Peptidase P60 is a protein from Shewanella, represented here by a sequence that may cover only one domain.

Target: MRRRSIGLLSLLILGLGGCAATQDEVSAIQAAEPAAPRSVPQLTHYQALLALHEEWRGVPYRFGGNSKRGIDCSALVALALKDMLGKQLPRTVAEQRRLGKEVPRNELQSGDLLFFKTGSSSRHVGIYLDKDRFLHASTSKGVTVSSLLNPYWAAKYWVAKRLW

Starting minibinder, 74 residues: QSLEERALTRKYLMEFMKEGDKAAEELKKNGGSPADVKKALKALYEKWRPKFPGPKSLKLLNQMYDGMLDAHVQ

Backbone model:
């Protein structure tokens, strides 16, 4: 948590104290002040994912979906990476799995993609938060946070990829 | 829990998972609804529950069952 701290109100900019939080002249961000002089604190990957979860939690699963009426696992991940990195991802799990560099399970960081083999030809993708937790669109729960310590997800774990 | 008891619990847990995945995939191939899949997985859960008599082993079964629903039931 604290290793990536600071939220939604916050973004971090080096040399400026990022300020996410960062600098307290920040309050003008909500006022009508010129946007340019504000130091916008740099969002951490973790904070961006928490904000996404808060906005999207409980949105139901829908195969092929990409909206608040329903979203699938690869669409949620694509949305997350667009928010975090400005990066546009391919639409499918199979295409997404081919991107980035493989990350060992013990080196996961917020924003890493997690791939699972949920059936003989079924694949699933989520995105790592912290403390063995990941954000994903669950078929039964919609957009939710689950644990890699859950024996089902532990058994289905396939590979992690880092795109940044 | 003894080492042997943990090993047996793990074995049963993996067998339950494999049986559930197979049942869910077969039902979906044959046009089964999400409700059909959920009903089949619940029946399977009840079949396996007696193999998990302690609170720690039952917790693992319940977590496995929840994840299986997460993966198979919309």
């Amino acid at each position: 948590m604290r290793r990536r701290s600071i939220g939604l109100l916050s973004l971090l900019i080096l040399g400026l104290g990022g300020c996410a939080a960062t600098q307290d002249e920040v309050s003008a961000i909500q006022a009508a002040e010129p946007a340019a002089p504000r130091s916008v604190p740099q969002l951490t990957h973790y904070q961006a994912l928490l904000a996404l979860h808060e906005e999207w939690r409980g949105v139901p699963y829908r195969f092929g979906g990409n909206s608040k009426r329903g979203i699938d696992c690869s669409a949620l991940v694509a949305l997350a990476l667009k928010d975090m990195l400005g990066k546009q991802l391919p639409r499918t799990v199979a295409e997404q799995r081919r991107l980035g560099k493989e990350v060992p399970r013990n080196e996961l960081q917020s924003g890493d993609l997690l791939f699972f083999k949920t059936g003989s030809s079924s694949r699933h993708v989520g995105i790592y938060l912290d403390k063995d937790r990941f954000l994903h669109a669950s078929t039964s729960k919609g957009v939710t946070v689950s644990s890699l310590l859950n024996p089902y997800w532990a058994a289905k774990y396939w590979v992690a990829k880092r795109l940044w | 829990q003894s080492l042997e008891e943990r090993a047996l619990t793990r074995k049963y847990l993996m067998e339950f998972m494999k049986e559930g995945d197979k049942a869910a995939e077969e039902l979906k191939k044959n046009g089964g609804s999400p409700a059909d899949v959920k009903k089949a997985l619940k029946a399977l859960y009840e079949k396996w529950r007696p193999k998990f008599p302690g609170p720690k082993s039952l917790k693992l079964l319940n977590q496995m069952y929840d994840g299986m629903l997460d993966a198979h039931v919309q």

The target site comprised two serine- and threonine-rich loops, T118–S122 and S138–K141, and a largely helical stretch, N150–K156. All structures and binding outcomes were computed, and none was measured. Mutations always refer to the binder, and each mutant was built on, and compared with, the running best.

## Mutant 1

M64E+L69V+H72N altered helix 3, where M64 rested against target P151 and Y152 and the other two made marginal contact. In the starting binder, these mutations were a large setback for predicted binding. No reliable pose emerged, possibly because glutamate brought charge against nonpolar rings.

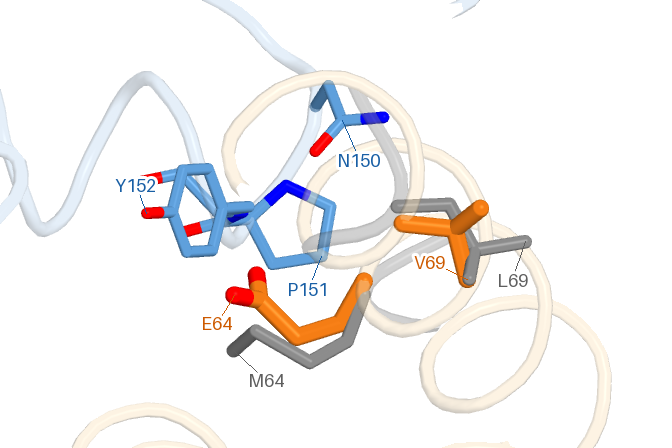
M64E+L69V overlaid on the earlier pose near target P151 and Y152, with old side chains gray, new ones orange and target residues blue. Only one of the repeated predictions is pictured each time, with dashes for its possible hydrogen bonds; a bond that most other predictions lack is treated as absent in the text.

## Mutant 2

In M14E+D21P+D70E, the methionine had grazed target A155, D21 had paired with target K156, and D70 had hydrogen-bonded to target S138–S140. The model suggested that recognition suffered. E70 still engaged its loop, but P21 lost the salt bridge and may have distorted helix 1.

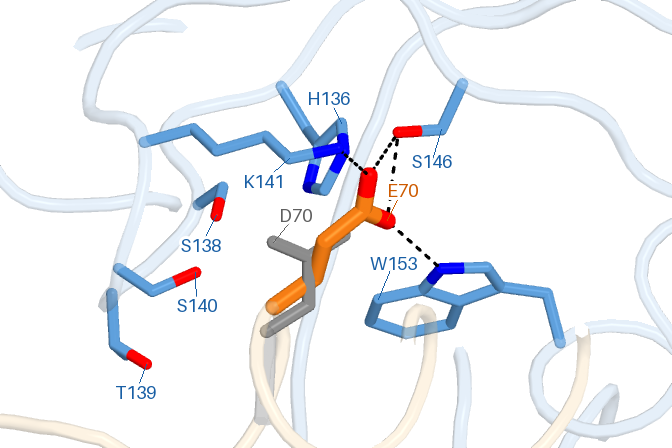
D70E beside target S138–K141, S146 and W153.

## Mutant 3

L13E+E25R+A71L replaced a leucine without steady contact, a glutamate bonded to target S120's backbone, and an alanine against target T118 and Y152. Predicted binding fell sharply, with no dependable pose. Charge reversal or crowding at position 71 could have been responsible.

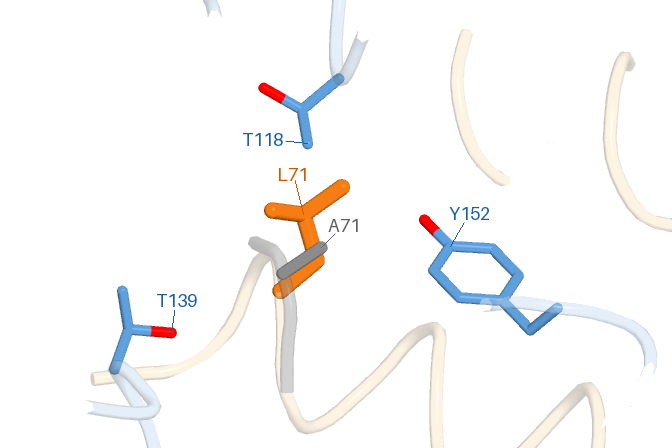
A71L near target T118, T139 and Y152.

## Mutant 4

E25R+Q63V+Q74R combined the same reversal with changes to Q63, which touched target N150 and P151, and the loosely engaged Q74. This was a major setback for modelled binding. The binder could not be placed confidently, but the recurrence of E25R cast suspicion on it.

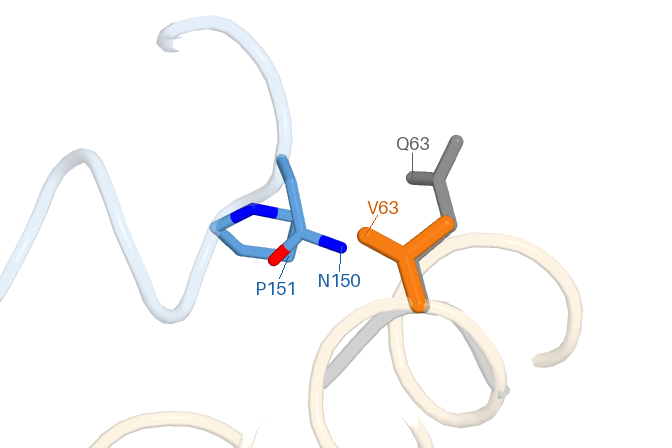
Q63V overlaid on the earlier pose beside target N150 and P151.

## Mutant 5

T9V+A71F+H72Q changed noncontacting T9 and two residues facing target T118 and Y152. The model indicated much poorer recognition. F71 kept those neighbours and reached target S122 and T139, while Q72 remained marginal, so the contacts did not explain the loss.

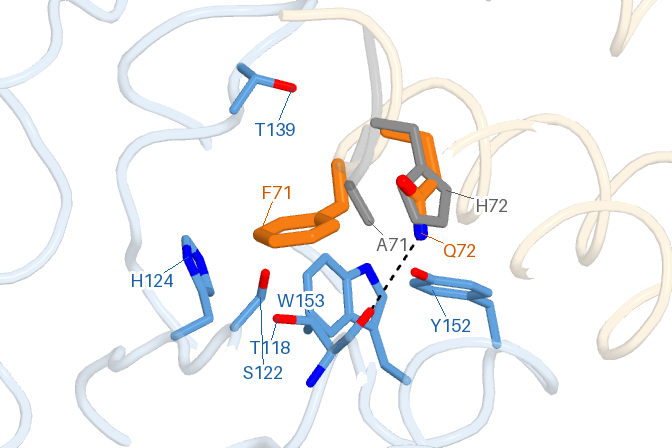
A71F+H72Q near target T118, S122 and Y152, with the old binder overlaid on the new pose.

## Mutant 6

Q1M+D36E changed two residues with no steady hold on the target. It boosted predicted binding and became the running best. Neither new residue made stable contact. Binder D70 gained a salt bridge to target K141 and a backbone hydrogen bond to S140, though the link to the mutations was unclear.

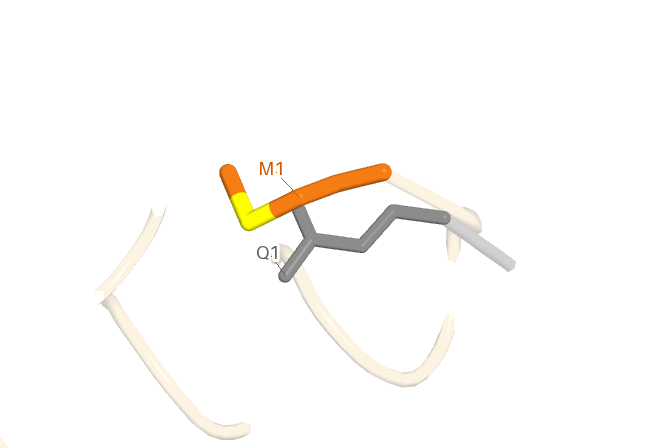
Q1M with the old binder overlaid on the new pose and no target residue nearby.

## Mutant 7

D70Y+H72T+V73L replaced lightly engaged H72 and two residues hydrogen-bonded to the target's S138–K141 loop. It was a severe setback for predicted binding. Y70 kept backbone bonds, but L73 lost its bond to target S140, and both salt bridges to K141 vanished, suggesting that negative charge mattered there.

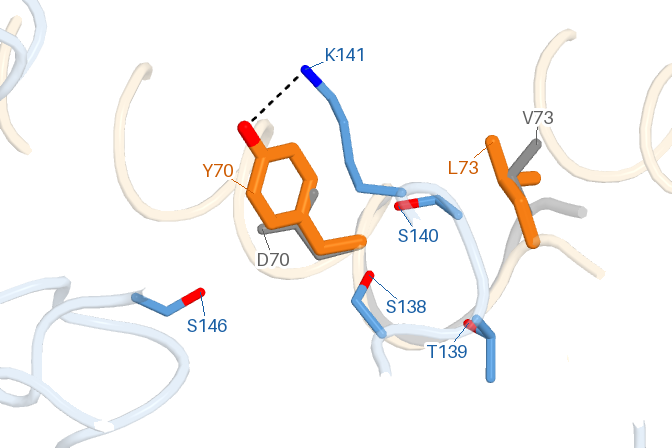
D70Y+V73L beside target S138–K141, with the old binder overlaid on the new pose.

## Mutant 8

A71K+Q74Y changed the alanine against target T118 and Y152 and a glutamine now bonded to target Y61's backbone. Modelled recognition was greatly hindered, and no convincing pose remained. A long, charged lysine probably fitted poorly in alanine's place.

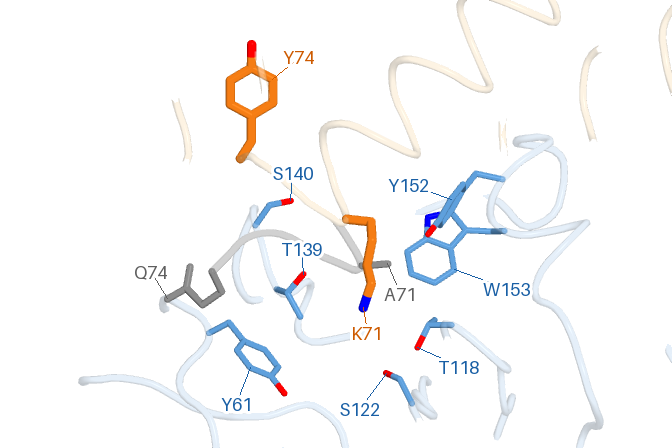
A71K+Q74Y near target Y61, T118 and Y152.

## Mutant 9

In E25Q+K28Q+L60R, E25 had contacted target G119 and S120, K28 had lacked a partner, and L60 had brushed target P151. The mutations reduced predicted binding. R60 bonded to target L149's backbone, but Q25 only skimmed its loop and binder D70 lost its salt bridge. A neutral amide may have held that loop less well than a carboxylate.

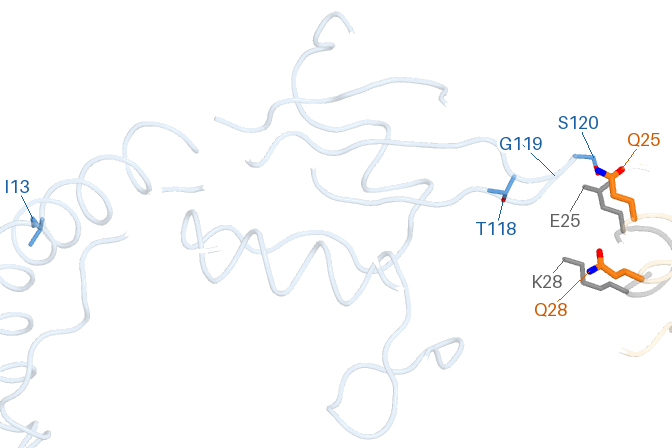
E25Q+K28Q near target T118–S120.

## Mutant 10

M17A+N62D+D66E trimmed a methionine lying against target Y152, A155 and K156, changed noncontacting N62, and lengthened an acid paired with target K141. It improved predicted binding and was carried forward. E66 kept the salt bridge, while binder M14 settled against target A155, and binder D21 against target T118 and Y152. Less bulk perhaps let helix 1 sit closer.

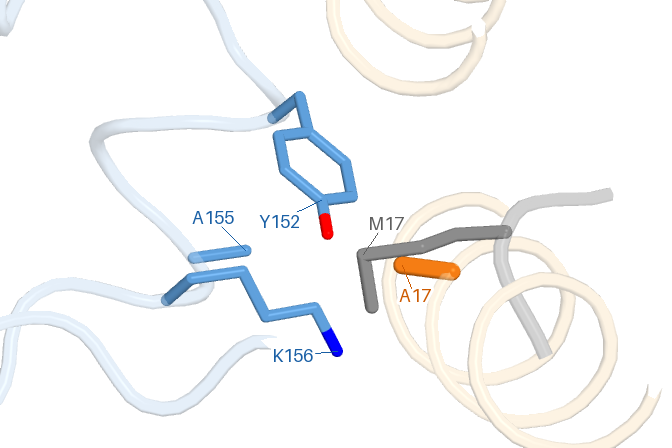
M17A beside target Y152, A155 and K156.

## Mutant 11

E25T+Q63N+M64L changed a glutamate now hydrogen-bonded across target S120–S122 and two residues against target N150–Y152. The model suggested far weaker recognition. N63 and L64 preserved their contacts, whereas T25 lost the serine network, making it the likeliest cause.

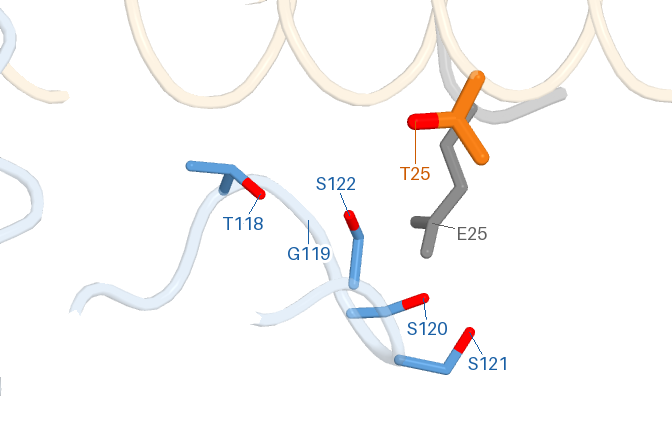
E25T beside target T118–S122.

## Mutant 12

K18E+M64G+L69N removed the methionine side chain covering target P151 and Y152, while K18 and L69 had only grazed target K156 and S140, respectively. Predicted binding rose, giving a new running best. E18 formed a salt bridge with target K156, plausibly replacing repulsion with attraction. Binder L13 and A17 now met target P151 and Y152, perhaps compensating for the methionine.

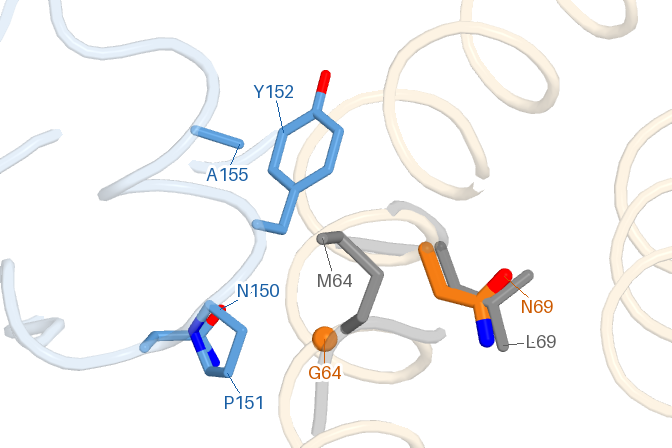
M64G+L69N with target N150–Y152 and A155.

## Mutant 13

In E66D+G67Y+H72S, E66 had paired with target K141, G67 had skirted target N150, Y152 and W153, and H72 had hydrogen-bonded to target T118 and Y152. This was a large setback for computed binding. No trustworthy pose was found, and either tyrosine's bulk or the loss of histidine's bonds might explain why.

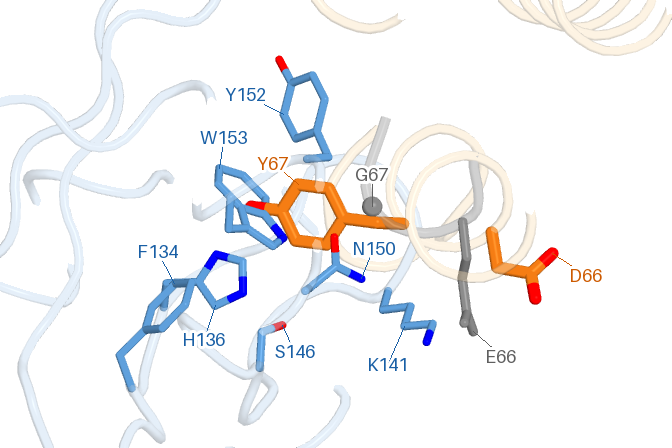
G67Y+E66D overlaid on the earlier pose near target K141, Y152 and W153.

## Mutant 14

A17Q+E25H+G67L enlarged two small residues beside target Y152 and replaced the serine-bonded glutamate. The model indicated greatly impaired recognition and left the placement uncertain. Crowding and the missing carboxylate were both plausible causes.

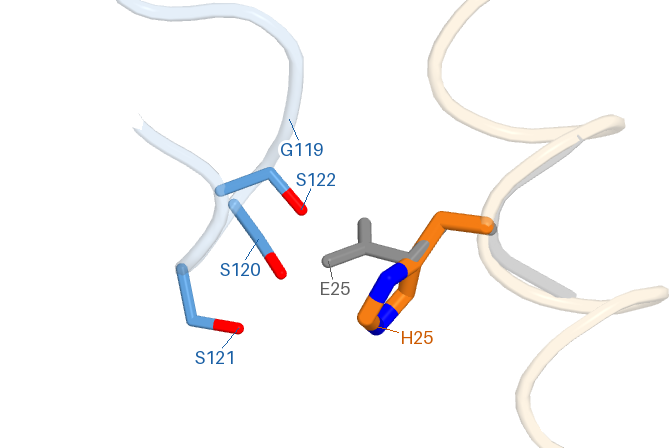
E25H overlaid on the earlier pose beside target G119–S122.

## Mutant 15

E25L+K29Y+G64Q changed that glutamate, a lysine grazing target S120, and the glycine near target P151. Predicted binding dropped steeply. L25 touched the loop without hydrogen bonds. Q64 met target P151 and Y152 while binder L13 and A17 lost them, suggesting competition for the same surface.

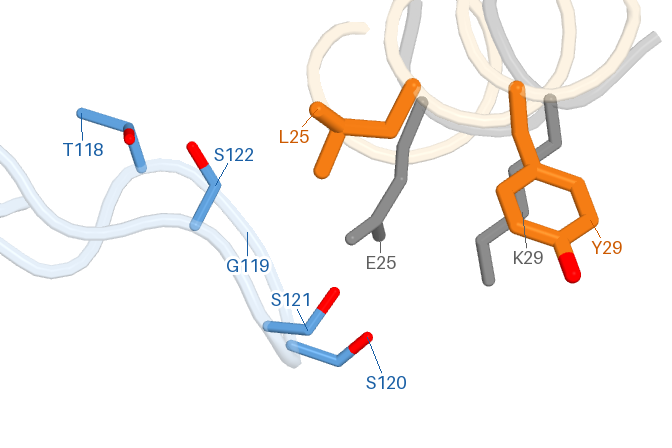
E25L+K29Y near target T118–S122.

## Mutant 16

L60M+V73H replaced a leucine against target P151 and a valine sharing a backbone hydrogen bond with target S140. It was a major setback for predicted binding. M60 kept its contact, but H73 bonded to target T139 instead, and binder D70 and A71 lost backbone bonds to that loop. Although D70 gained other bonds, the binder's tail may have been less well aligned.

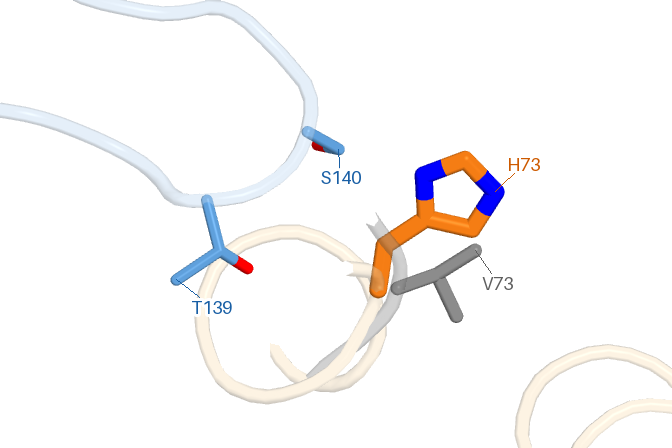
V73H beside target T139 and S140.

## What the predictions favor

Mutant 12 was the overall best, with predicted binding far better than at the start. It carried Q1M+D36E, M17A+N62D+D66E and K18E+M64G+L69N.

Its sequence: MSLEERALTRKYLMEFAEEGDKAAEELKKNGGSPAEVKKALKALYEKWRPKFPGPKSLKLLDQGYEGMNDAHVQ

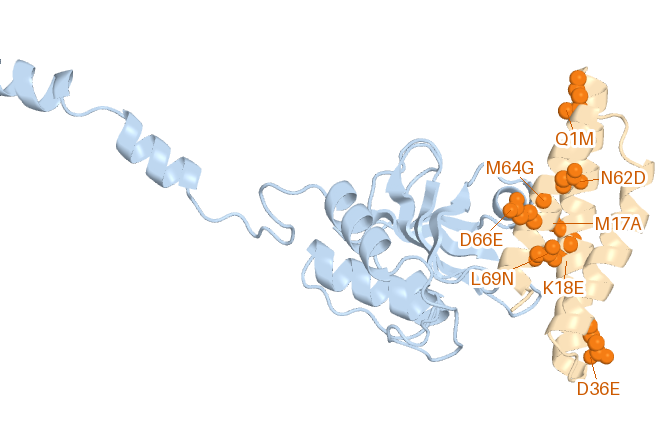
The final complex, with the target pale blue, the binder pale orange and side chains that differ from the start as orange spheres.

Because mutations always came in groups, individual preferences remain inferences. The predictions favor acidic binder residues in three places: E18 and D21 facing target K156, E66 and D70 facing target K141, and E25 accepting hydrogen bonds from target S120 and S121.

They also favor close packing around target P151, Y152 and W153. Binder L13, L60, Q63 and M68 supply contact surface, with small residues at 17, 64, 67 and 71 apparently leaving room for a snug fit. Binder H72 bonds to target T118 and Y152, while the backbone of D70, A71 and V73 pairs with target S138–S140.

The predictions argue against bulk at binder positions 67 and 71, charge at 64, proline at 21, removing the carboxylate at 25 or 70, and disturbing the tail's backbone pairing.